The target is cell division protein ZapA from Euryarchaeota, possibly a single domain of it.

Target sequence: MILTEFEKMVYDGLMKCENLEDCKTIVKESINMLNEFKDDENSKPYYLMTLSNLSTMLQMMSHSLSVEQFKEELNKVVEF

Starting antibody Fv, with each chain numbered sequentially: VH: QITLKESGPTLVKPTQTLTLTCTVSGFSLSKYSVHWIRQPPGKALEWLGVIYMLGDIDYNAAFMSRLTITKDNSKNQVVLTMNNMDPVDTATYYCARGHIFNYYFDYWGQGTLVTVSS VL: DIQMTQSPSSLSASVGDRVTITCKASQDINNVLAWYQQKPGKAPKLLIYDATKLQTGVPDRFSGSGYGTDFTFTISSLQPEDIATYFCQQGYSLPLTFGQGTKLEIK

Folding the sequences together gives this model.
């Protein structure tokens, strides 16, 4: 189960991707949306944790040969 | 200054389709999710579904064959459509804003009672 | 689906009393639990999220504790304006689910 609502939204979008470039676009757009909250003191722990998780997804994509490989590796990590 | 308000019919006949509109103010639908929740008289709240910031949707599986949630960011509106209404669907229907990044609701509409009867 | 069992269903207490309400999840939900206050004819108001964190603007007489399956909501010194129904809600997995509520009255 995805731990936060924002991360579940990103995950659902990633599972619909047909190629790595579309996946990269989704994560980058999500980081841009997340940055709208960077100065909100009440959301700061969620902001930092979520940003770290999204950055890790970009890193995983850079090491993946295909969108299918990326999705497989992601599902090993996010189920926890 | 953040508000959500449900509008639509208060009386629906069995088998008809319910359409409710949630009009939001004080925040952008491109930055926050909106959920639909209902409360049958004297019973616990029931979560119906969510439309996310980017337009993806999750439905409660118990209702998903009858539910459609859509939105128009430029109109500040989220629309719930529920087909084949039955008297057991009589409830107060709420829209609510997702809390920060999590599945909690920091702002709720006032709710609208929808009665399903002949 | 995760079932939320809330107790007691109703509660009568005096101003100044310590009030405790419990919520039990049918499976482990970590700390992903919220508490709401709902006054008659009004929408619910978020009081506590992530089991223990106070929402902005909520008085510190309200508190929450718990992790896993057993959660507690406490009002340290009951005030007259605290008359309401209180709900727990899990945010751990879909579908999101709520406790049946505890109706709190001042005696």
């Amino acid at each position: 189960m995805i731990l936060t609502e924002f991360e579940k939204m990103v995950y659902d979008g990633l599972m619909k991707c047909e190629n790595l470039e579309d996946c990269k676009t989704i994560v980058k757009e999500s980081i841009n949306m997340l940055n709208e909250f960077k100065d909100d003191e009440n959301s700061k722990p969620y902001y930092l944790m979520t940003l770290s998780n999204l950055s890790t997804m970009l890193q995983m994509m850079s090491h993946s040969l295909s969108v299918e490989q990326f999705k497989e590796e992601l599902n090993k990590v996010v189920e926890f | 200054q953040i508000t959500l308000k449900e509008s639509g019919p208060t009386l629906v006949k069995p088998t008809q389709t319910l359409t409710l509109t949630c009009t939001v103010s004080g925040f952008s639908l491109s930055k926050y999710s909106v959920h639909w929740i209902r409360q049958p008289p004297g019973k616990a709240l029931e979560w119906l579904g969510v439309i996310y910031m980017l337009g993806d949707i999750d439905y409660n599986a118990a209702f998903m064959s009858r539910l459609t949630i859509t939105k128009d960011n430029s109109k500040n509106q989220v629309v719930l459509t529920m087909n084949n209404m039955d008297p057991v669907d009589t409830a107060t229907y709420y829209c609510a804003r997702g809390h920060i990044f999590n599945y909690y609701f920091d702002y709720w509409g006032q709710g609208t009672l929808v009665t399903v009867s002949s | 689906d995760i079932q939320m069992t809330q107790s007691p269903s109703s509660l009568s207490a005096s101003v100044g009393d310590r009030v405790t309400i419990t919520c039990k999840a049918s499976q482990d939900i970590n700390n992903v639990l919220a508490w709401y206050q709902q006054k008659p004819g009004k929408a619910p108001k978020l009081l506590i999220y992530d089991a223990t964190k106070l929402q902005t603007g909520v008085p510190d007489r309200f508190s929450g504790s718990g992790y896993g399956t057993d959660f507690t909501f406490t009002i340290s010194s009951l005030q007259p304006e605290d008359i309401a129904t209180y709900f727990c809600q899990q945010g751990y997995s879909l579908p999101l689910t709520f406790g049946q509520g505890t109706k709190l009255e001042i005696k």

All structures and binding effects described here are predicted, and none has been measured.

The first design combines H:Val50→Ile and H:Tyr52→Asp in CDR-H2 with L:Tyr92→Phe in CDR-L3 (H: and L: mark the heavy and light chains, and target residues have no prefix). Predicted affinity turns out lower than that of the template, the best design so far, which for now is the starting Fv.

In the template, H:Tyr52 rests against Glu5 and Met9, L:Tyr92 grazes Ile2, and H:Val50 has no stable contact. The variant cannot be placed reliably on the target. Trading an aromatic ring for a carboxylate beside Glu5 plausibly costs packing and adds repulsion, but the other replacements may share the blame.

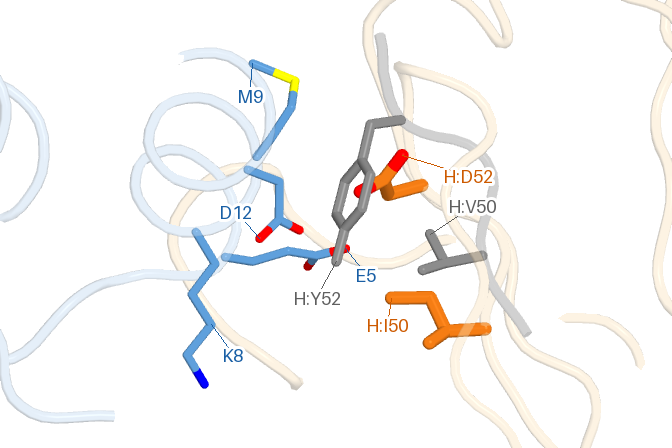
H:Tyr52→Asp and H:Val50→Ile near Glu5, Lys8, Met9 and Asp12, with old side chains gray, new ones orange and target residues blue. Throughout, dashed lines are the polar contacts of just the one model drawn; the text goes by what most predictions agree on, which may be fewer bonds.

The H:Asn102→His variant, altered in CDR-H3, is predicted to bind on par with the template. Asparagine lies against both Thr4 and Tyr46, whereas histidine keeps only Tyr46. Hydrogen bonds appear elsewhere, to Phe6, Tyr46 and Glu79, while H:Phe101 loses its backbone bond with Glu5 and its packing against Phe6. Gains and losses seem to cancel, and the template stays.

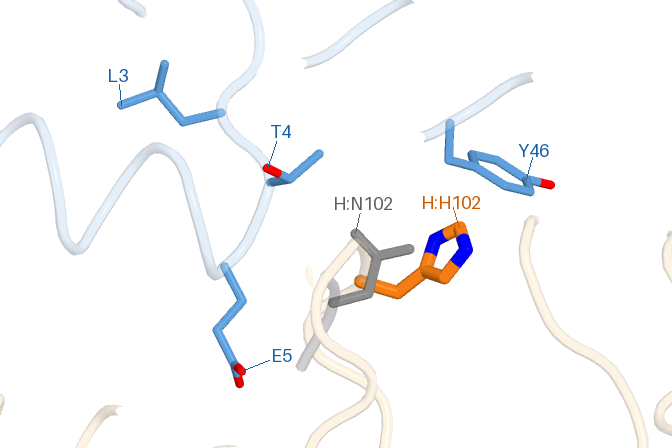
H:Asn102→His with Leu3, Thr4, Glu5 and Tyr46.

The computed affinity conferred by H:Ile100→Pro, also in CDR-H3, exceeds that of the template. Isoleucine sits against the small, polar Ser43. With proline the antibody shifts, the ring meets Phe37, and the backbone at this position hydrogen-bonds with the backbone of Glu5 and Phe6.

Proline restricts backbone motion and offers a compact nonpolar face to an aromatic partner. Either property may help offset the contacts lost in the shift, including the hydrogen bond from H:His35 to Glu5. This design becomes the template.

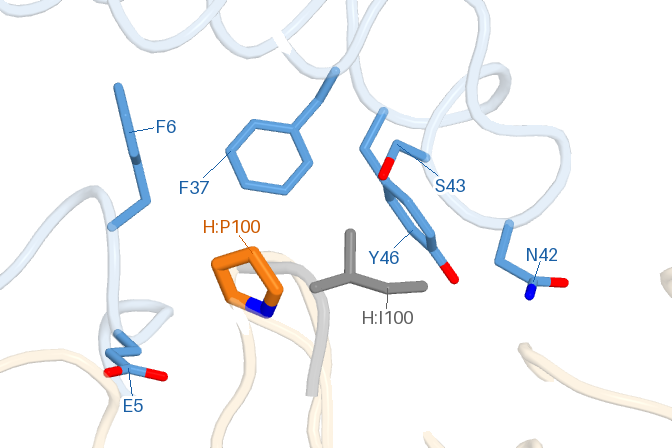
H:Ile100→Pro among Glu5, Phe6, Phe37, Asn42, Ser43 and Tyr46.

Following H:Met53→Pro in CDR-H2 together with H:Asn102→His, modelled affinity turns out far lower. In the template, H:Met53 lies against Glu5 and Met9 and hydrogen-bonds to Glu5 through its backbone, while H:Asn102 only brushes the target. The variant has no dependable pose. Proline lacks a backbone NH to donate and may distort the loop, making it the likelier cause, since the histidine alone was neutral on the earlier template.

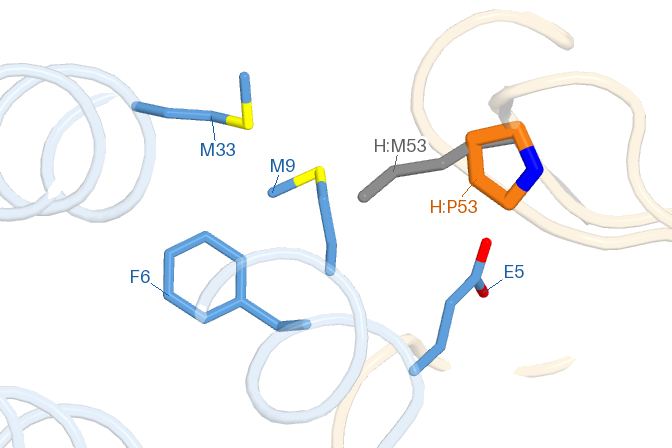
H:Met53→Pro, laid onto the template's pose, with Glu5, Phe6, Met9 and Met33.

A design with H:Ile57→Glu in CDR-H2 and H:Tyr103→Phe in CDR-H3 is expected to bind much more weakly than the template. H:Tyr103 packs against Ile2 and Thr4 and hydrogen-bonds to the backbone of Leu3. Phenylalanine, which has no hydroxyl, lies against Glu5 and Lys8 instead. The antibody moves, and H:Lys31 and H:Tyr32 lose their hold on Phe37. H:Glu57 also brings a negative charge to the edge of Asp12, where isoleucine had no lasting contact. Either replacement could be costly.

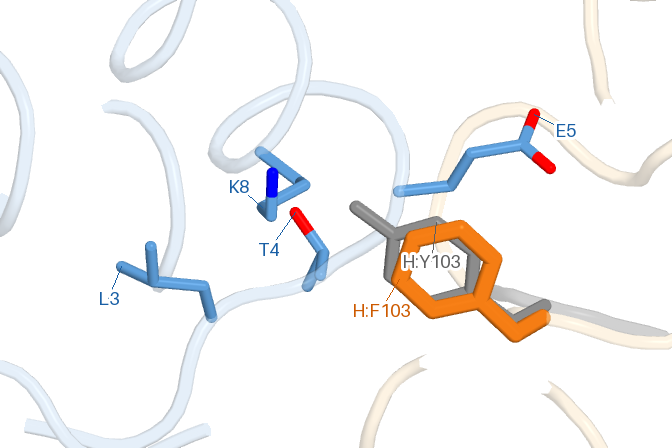
H:Tyr103→Phe with Leu3, Thr4, Glu5 and Lys8, the template laid onto the new pose.

The affinity predicted for H:Met53→Ala with L:Thr56→Arg, in CDR-L2, surpasses the template's. Alanine gives up methionine's contacts with Glu5 and only skims Met9 and Met33. As the pose adjusts, however, H:His35 regains its hydrogen bond to Glu5, H:Tyr52 meets Met9, and H:Leu54 meets Met33. A small side chain may thus let its neighbours settle more closely.

The light-chain replacement exchanges a faint contact with Glu41 for one with Asn42, and its share cannot be separated. Both replacements enter the template.

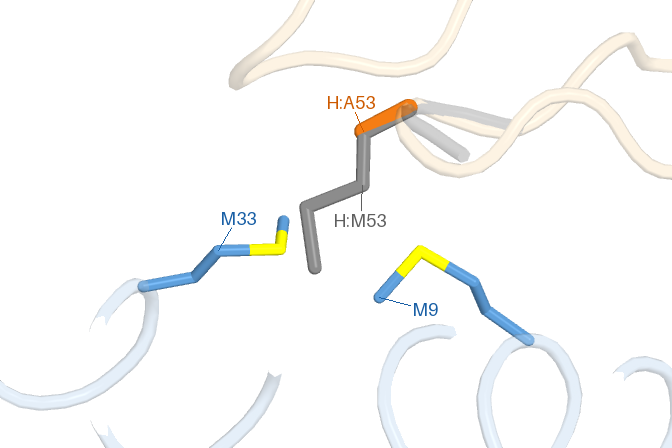
H:Met53→Ala with Met9 and Met33, the previous template laid onto the new pose.

After H:Tyr32→Asn in CDR-H1, L:Tyr49→Thr in the framework and L:Ser93→Lys in CDR-L3, computed affinity comes out higher. L:Ser93 has no regular partner, but lysine reaches Phe80, and its long, positively tipped chain is well suited to an aromatic ring. L:Thr49 gains a light touch on Tyr46, while H:Asn32 gives up the tyrosine's slight contact with Phe37.

Elsewhere, H:Phe101 adds packing against Thr50 and L:Lys53 bonds to the backbone of Asn42, although the salt bridge from H:Lys31 to Glu36 disappears. No single replacement can take the credit, and all three pass into the template.

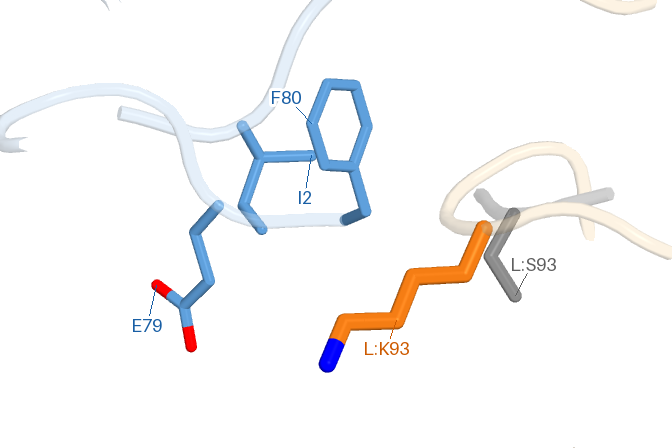
L:Ser93→Lys with Ile2, Glu79 and Phe80.

The variant carrying H:Asp56→Asn and H:Ile57→Glu, neighbours in CDR-H2, is predicted to bind more weakly than the template. H:Asp56 lies against Asp12 and Lys16 and forms a salt bridge with the lysine. Neutral asparagine instead hydrogen-bonds to Asp12 and the backbone of Met9. These bonds may not repay the lost charge pair, and H:Glu57, which like isoleucine only grazes Asp12, does not restore it.

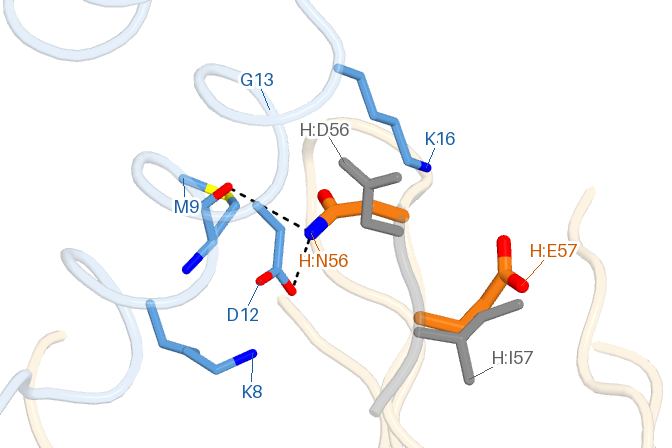
H:Asp56→Asn and H:Ile57→Glu with Lys8, Met9, Asp12, Gly13 and Lys16.

The modelled affinity conferred by H:Asp56→Asn with H:His99→Glu, in CDR-H3, trails that of the template. Asparagine again exchanges the Lys16 salt bridge for a hydrogen bond to Asp12. H:His99 packs against Tyr46, whereas glutamate leaves that ring and just reaches the like-charged Glu5, with H:Asn102 now engaging Tyr46. Both designs containing H:Asn56 lose the bridge and fall behind, which suggests that it matters, though neither tests it alone.

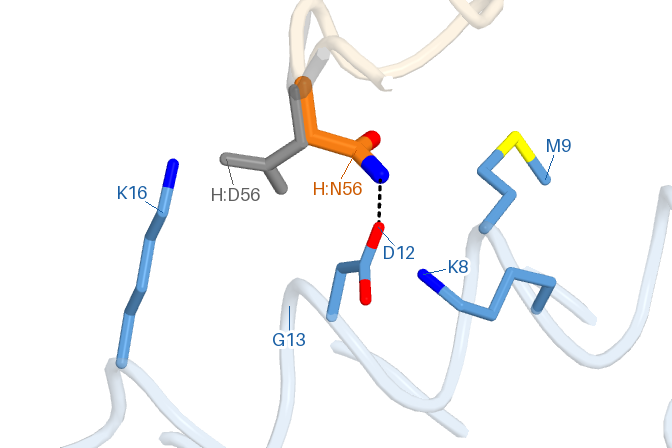
H:Asp56→Asn with Lys8, Met9, Asp12, Gly13 and Lys16.

Predicted affinity following H:His35→Asn, in CDR-H1, turns out far lower. The histidine hydrogen-bonds to Glu5, and without it no trustworthy pose emerges. Asparagine can also donate a hydrogen bond, but it is shorter and may fail to reach the carboxylate or to fill the ring's space. Because this replacement stands alone, the loss can be assigned to this position.

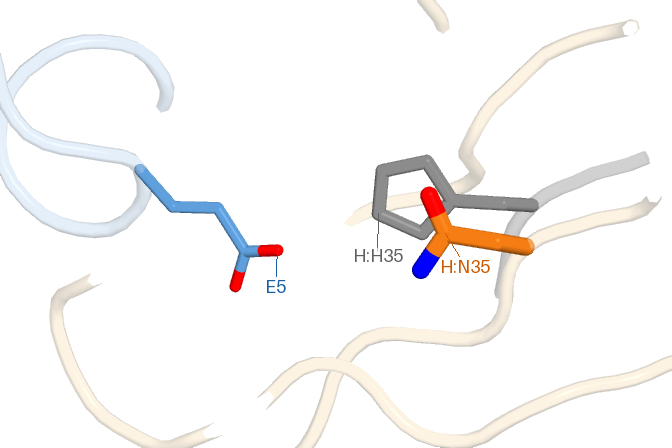
H:His35→Asn with Glu5.

A design combining H:Ser30→Thr in CDR-H1 with H:Ala53→Pro and H:Asp58→Asn in CDR-H2 is expected to bind far more weakly than the template. H:Ser30 and H:Ala53 make only glancing contacts around Met33, while H:Asp58 forms a salt bridge with Lys8 close to the like-charged Asp12. The variant's placement is uncertain. Neutralizing the aspartate should ease that repulsion but sacrifice the bridge, and proline may also strain the loop.

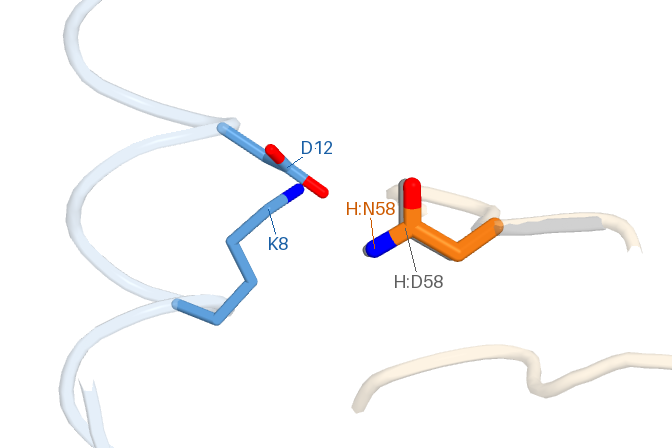
H:Asp58→Asn, laid onto the template's pose, with Lys8 and Asp12.

The computed affinity conferred by H:Tyr103→Phe alone falls far short of the template's. Tyrosine packs against Glu5, and phenylalanine keeps that contact while adding Thr4 and Lys8. H:Lys31 even recovers its salt bridge with Glu36. However, H:His99 loses Tyr46 and H:Phe101 loses Thr50.

The local contacts do not explain so large a drop, since the hydroxyl shows no hydrogen bond to the target in this template. It may instead help position CDR-H3 or suit these charged surroundings. Touching more of the target is evidently no guarantee of better predicted binding.

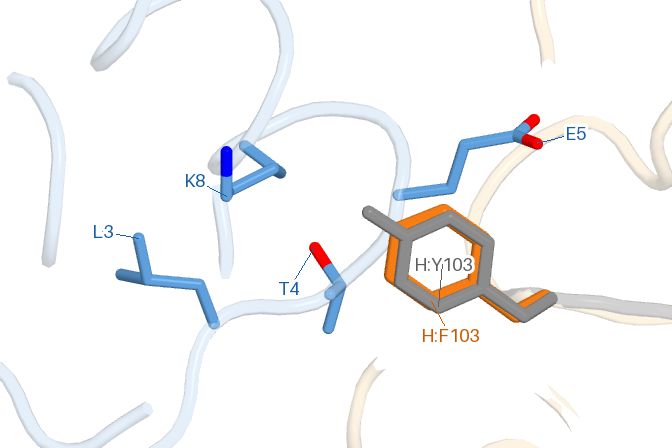
H:Tyr103→Phe with Leu3, Thr4, Glu5 and Lys8.

With H:Ala53→Pro, H:Ile57→Glu and H:Tyr103→Phe together, modelled affinity proves much lower. Proline packs more fully than alanine against Met9 and Met33, so it can be accommodated, and H:Glu57 stays at the fringe of Asp12. H:Phe103 lies against Glu5 and Lys8. Again H:His99 loses Tyr46 and H:Phe101 loses Thr50, and L:Asp50 also stops packing against Tyr46. The phenylalanine could account for the drop by itself, and its companions do not rescue it.

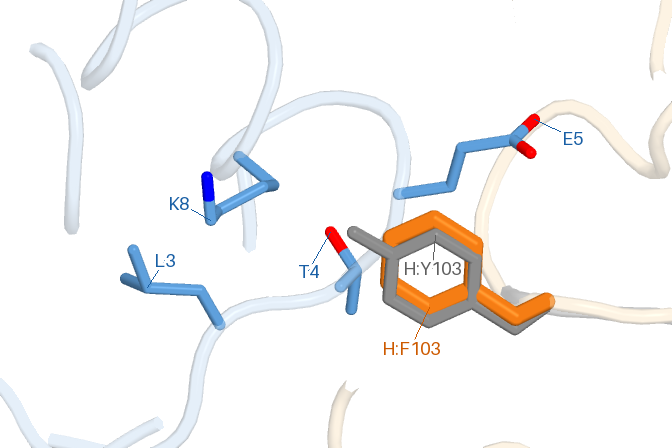
H:Tyr103→Phe in this design, beside Leu3, Thr4, Glu5 and Lys8.

The variant with H:Ala53→Pro, H:His99→Glu and H:Tyr103→Phe is expected to show far weaker binding than the template. It alters both the histidine that rests on Tyr46 and the tyrosine that rests on Glu5, while constraining CDR-H2. No reliable complex is available to inspect, but the result agrees with the earlier designs containing any of these replacements.

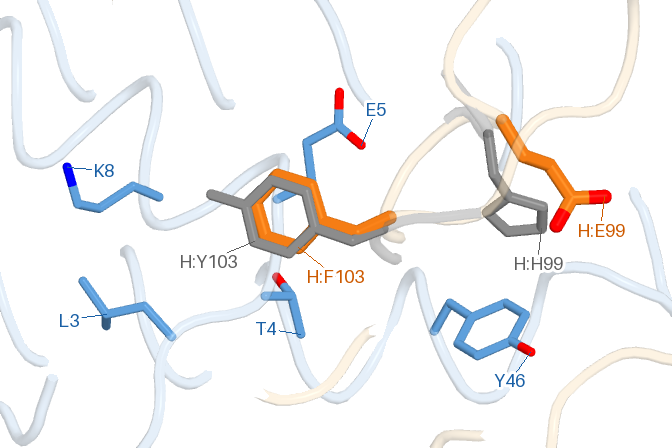
H:Tyr103→Phe and H:His99→Glu, laid onto the template's pose, with Leu3, Thr4, Glu5, Lys8 and Tyr46.

The predicted affinity conferred by H:Asn102→His and H:Asp106→Gly, both in CDR-H3, lags far behind the template's. H:Asn102 lightly touches Thr4, Glu5 and Tyr46, and H:Asp106 has no persistent target contact. The variant cannot be positioned with confidence, and direct contacts offer little explanation. Glycine may loosen the base of the loop, although the histidine, tolerated in the starting Fv, need not be harmless here.

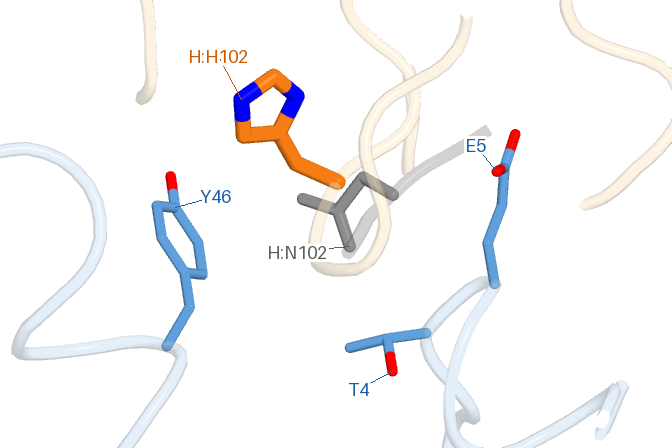
H:Asn102→His with Thr4, Glu5 and Tyr46.

The best design overall is the template carrying H:Tyr32→Asn, H:Met53→Ala, H:Ile100→Pro, L:Tyr49→Thr, L:Thr56→Arg and L:Ser93→Lys. It is predicted to bind far better than the starting Fv, and its interface is modelled with confidence.

Final sequence: VH: QITLKESGPTLVKPTQTLTLTCTVSGFSLSKNSVHWIRQPPGKALEWLGVIYALGDIDYNAAFMSRLTITKDNSKNQVVLTMNNMDPVDTATYYCARGHPFNYYFDYWGQGTLVTVSS VL: DIQMTQSPSSLSASVGDRVTITCKASQDINNVLAWYQQKPGKAPKLLITDATKLQRGVPDRFSGSGYGTDFTFTISSLQPEDIATYFCQQGYKLPLTFGQGTKLEIK

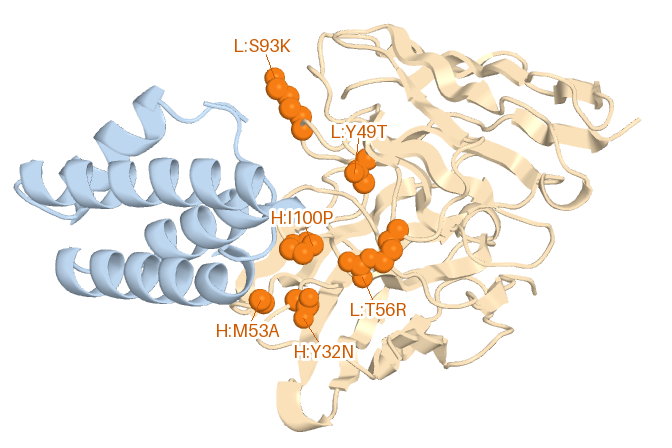
The whole final complex, with the target pale blue, the antibody pale orange and the side chains that differ from the start as orange spheres.

Against this target, the predictions favor a binder that surrounds Glu5 with hydrogen-bond donors, H:Ser33 and H:His35, and with the aromatic rings of H:Tyr52 and H:Tyr103. The evidence is most direct for H:His35 and H:Tyr103, where even conservative replacements sharply reduce computed affinity.

They also favor nonpolar rings on the hydrophobic patch. H:Phe101 lies against Leu34, Phe37, Tyr46, Tyr47 and Thr50 while its backbone pairs with Glu5 and Phe6, and H:Pro100, the only improvement isolated by a single replacement, meets Phe37. H:His99 and L:Asp50 hold Tyr46. Near Met9 and Met33, the preferred arrangement is a small H:Ala53 between the bulkier H:Tyr52 and H:Leu54. Acidic H:Asp56 and H:Asp58 answer Lys16 and Lys8, and the long L:Lys93 reaches Phe80.

The predictions argue against asparagine in place of H:His35 and phenylalanine in place of H:Tyr103. Less certainly, because these appear only in combinations, they disfavor H:Pro53, H:Gly106, neutralizing the salt-bridging aspartates, and adding negative charge as H:Asp52, H:Glu57 or H:Glu99 near the target's own Glu5 and Asp12.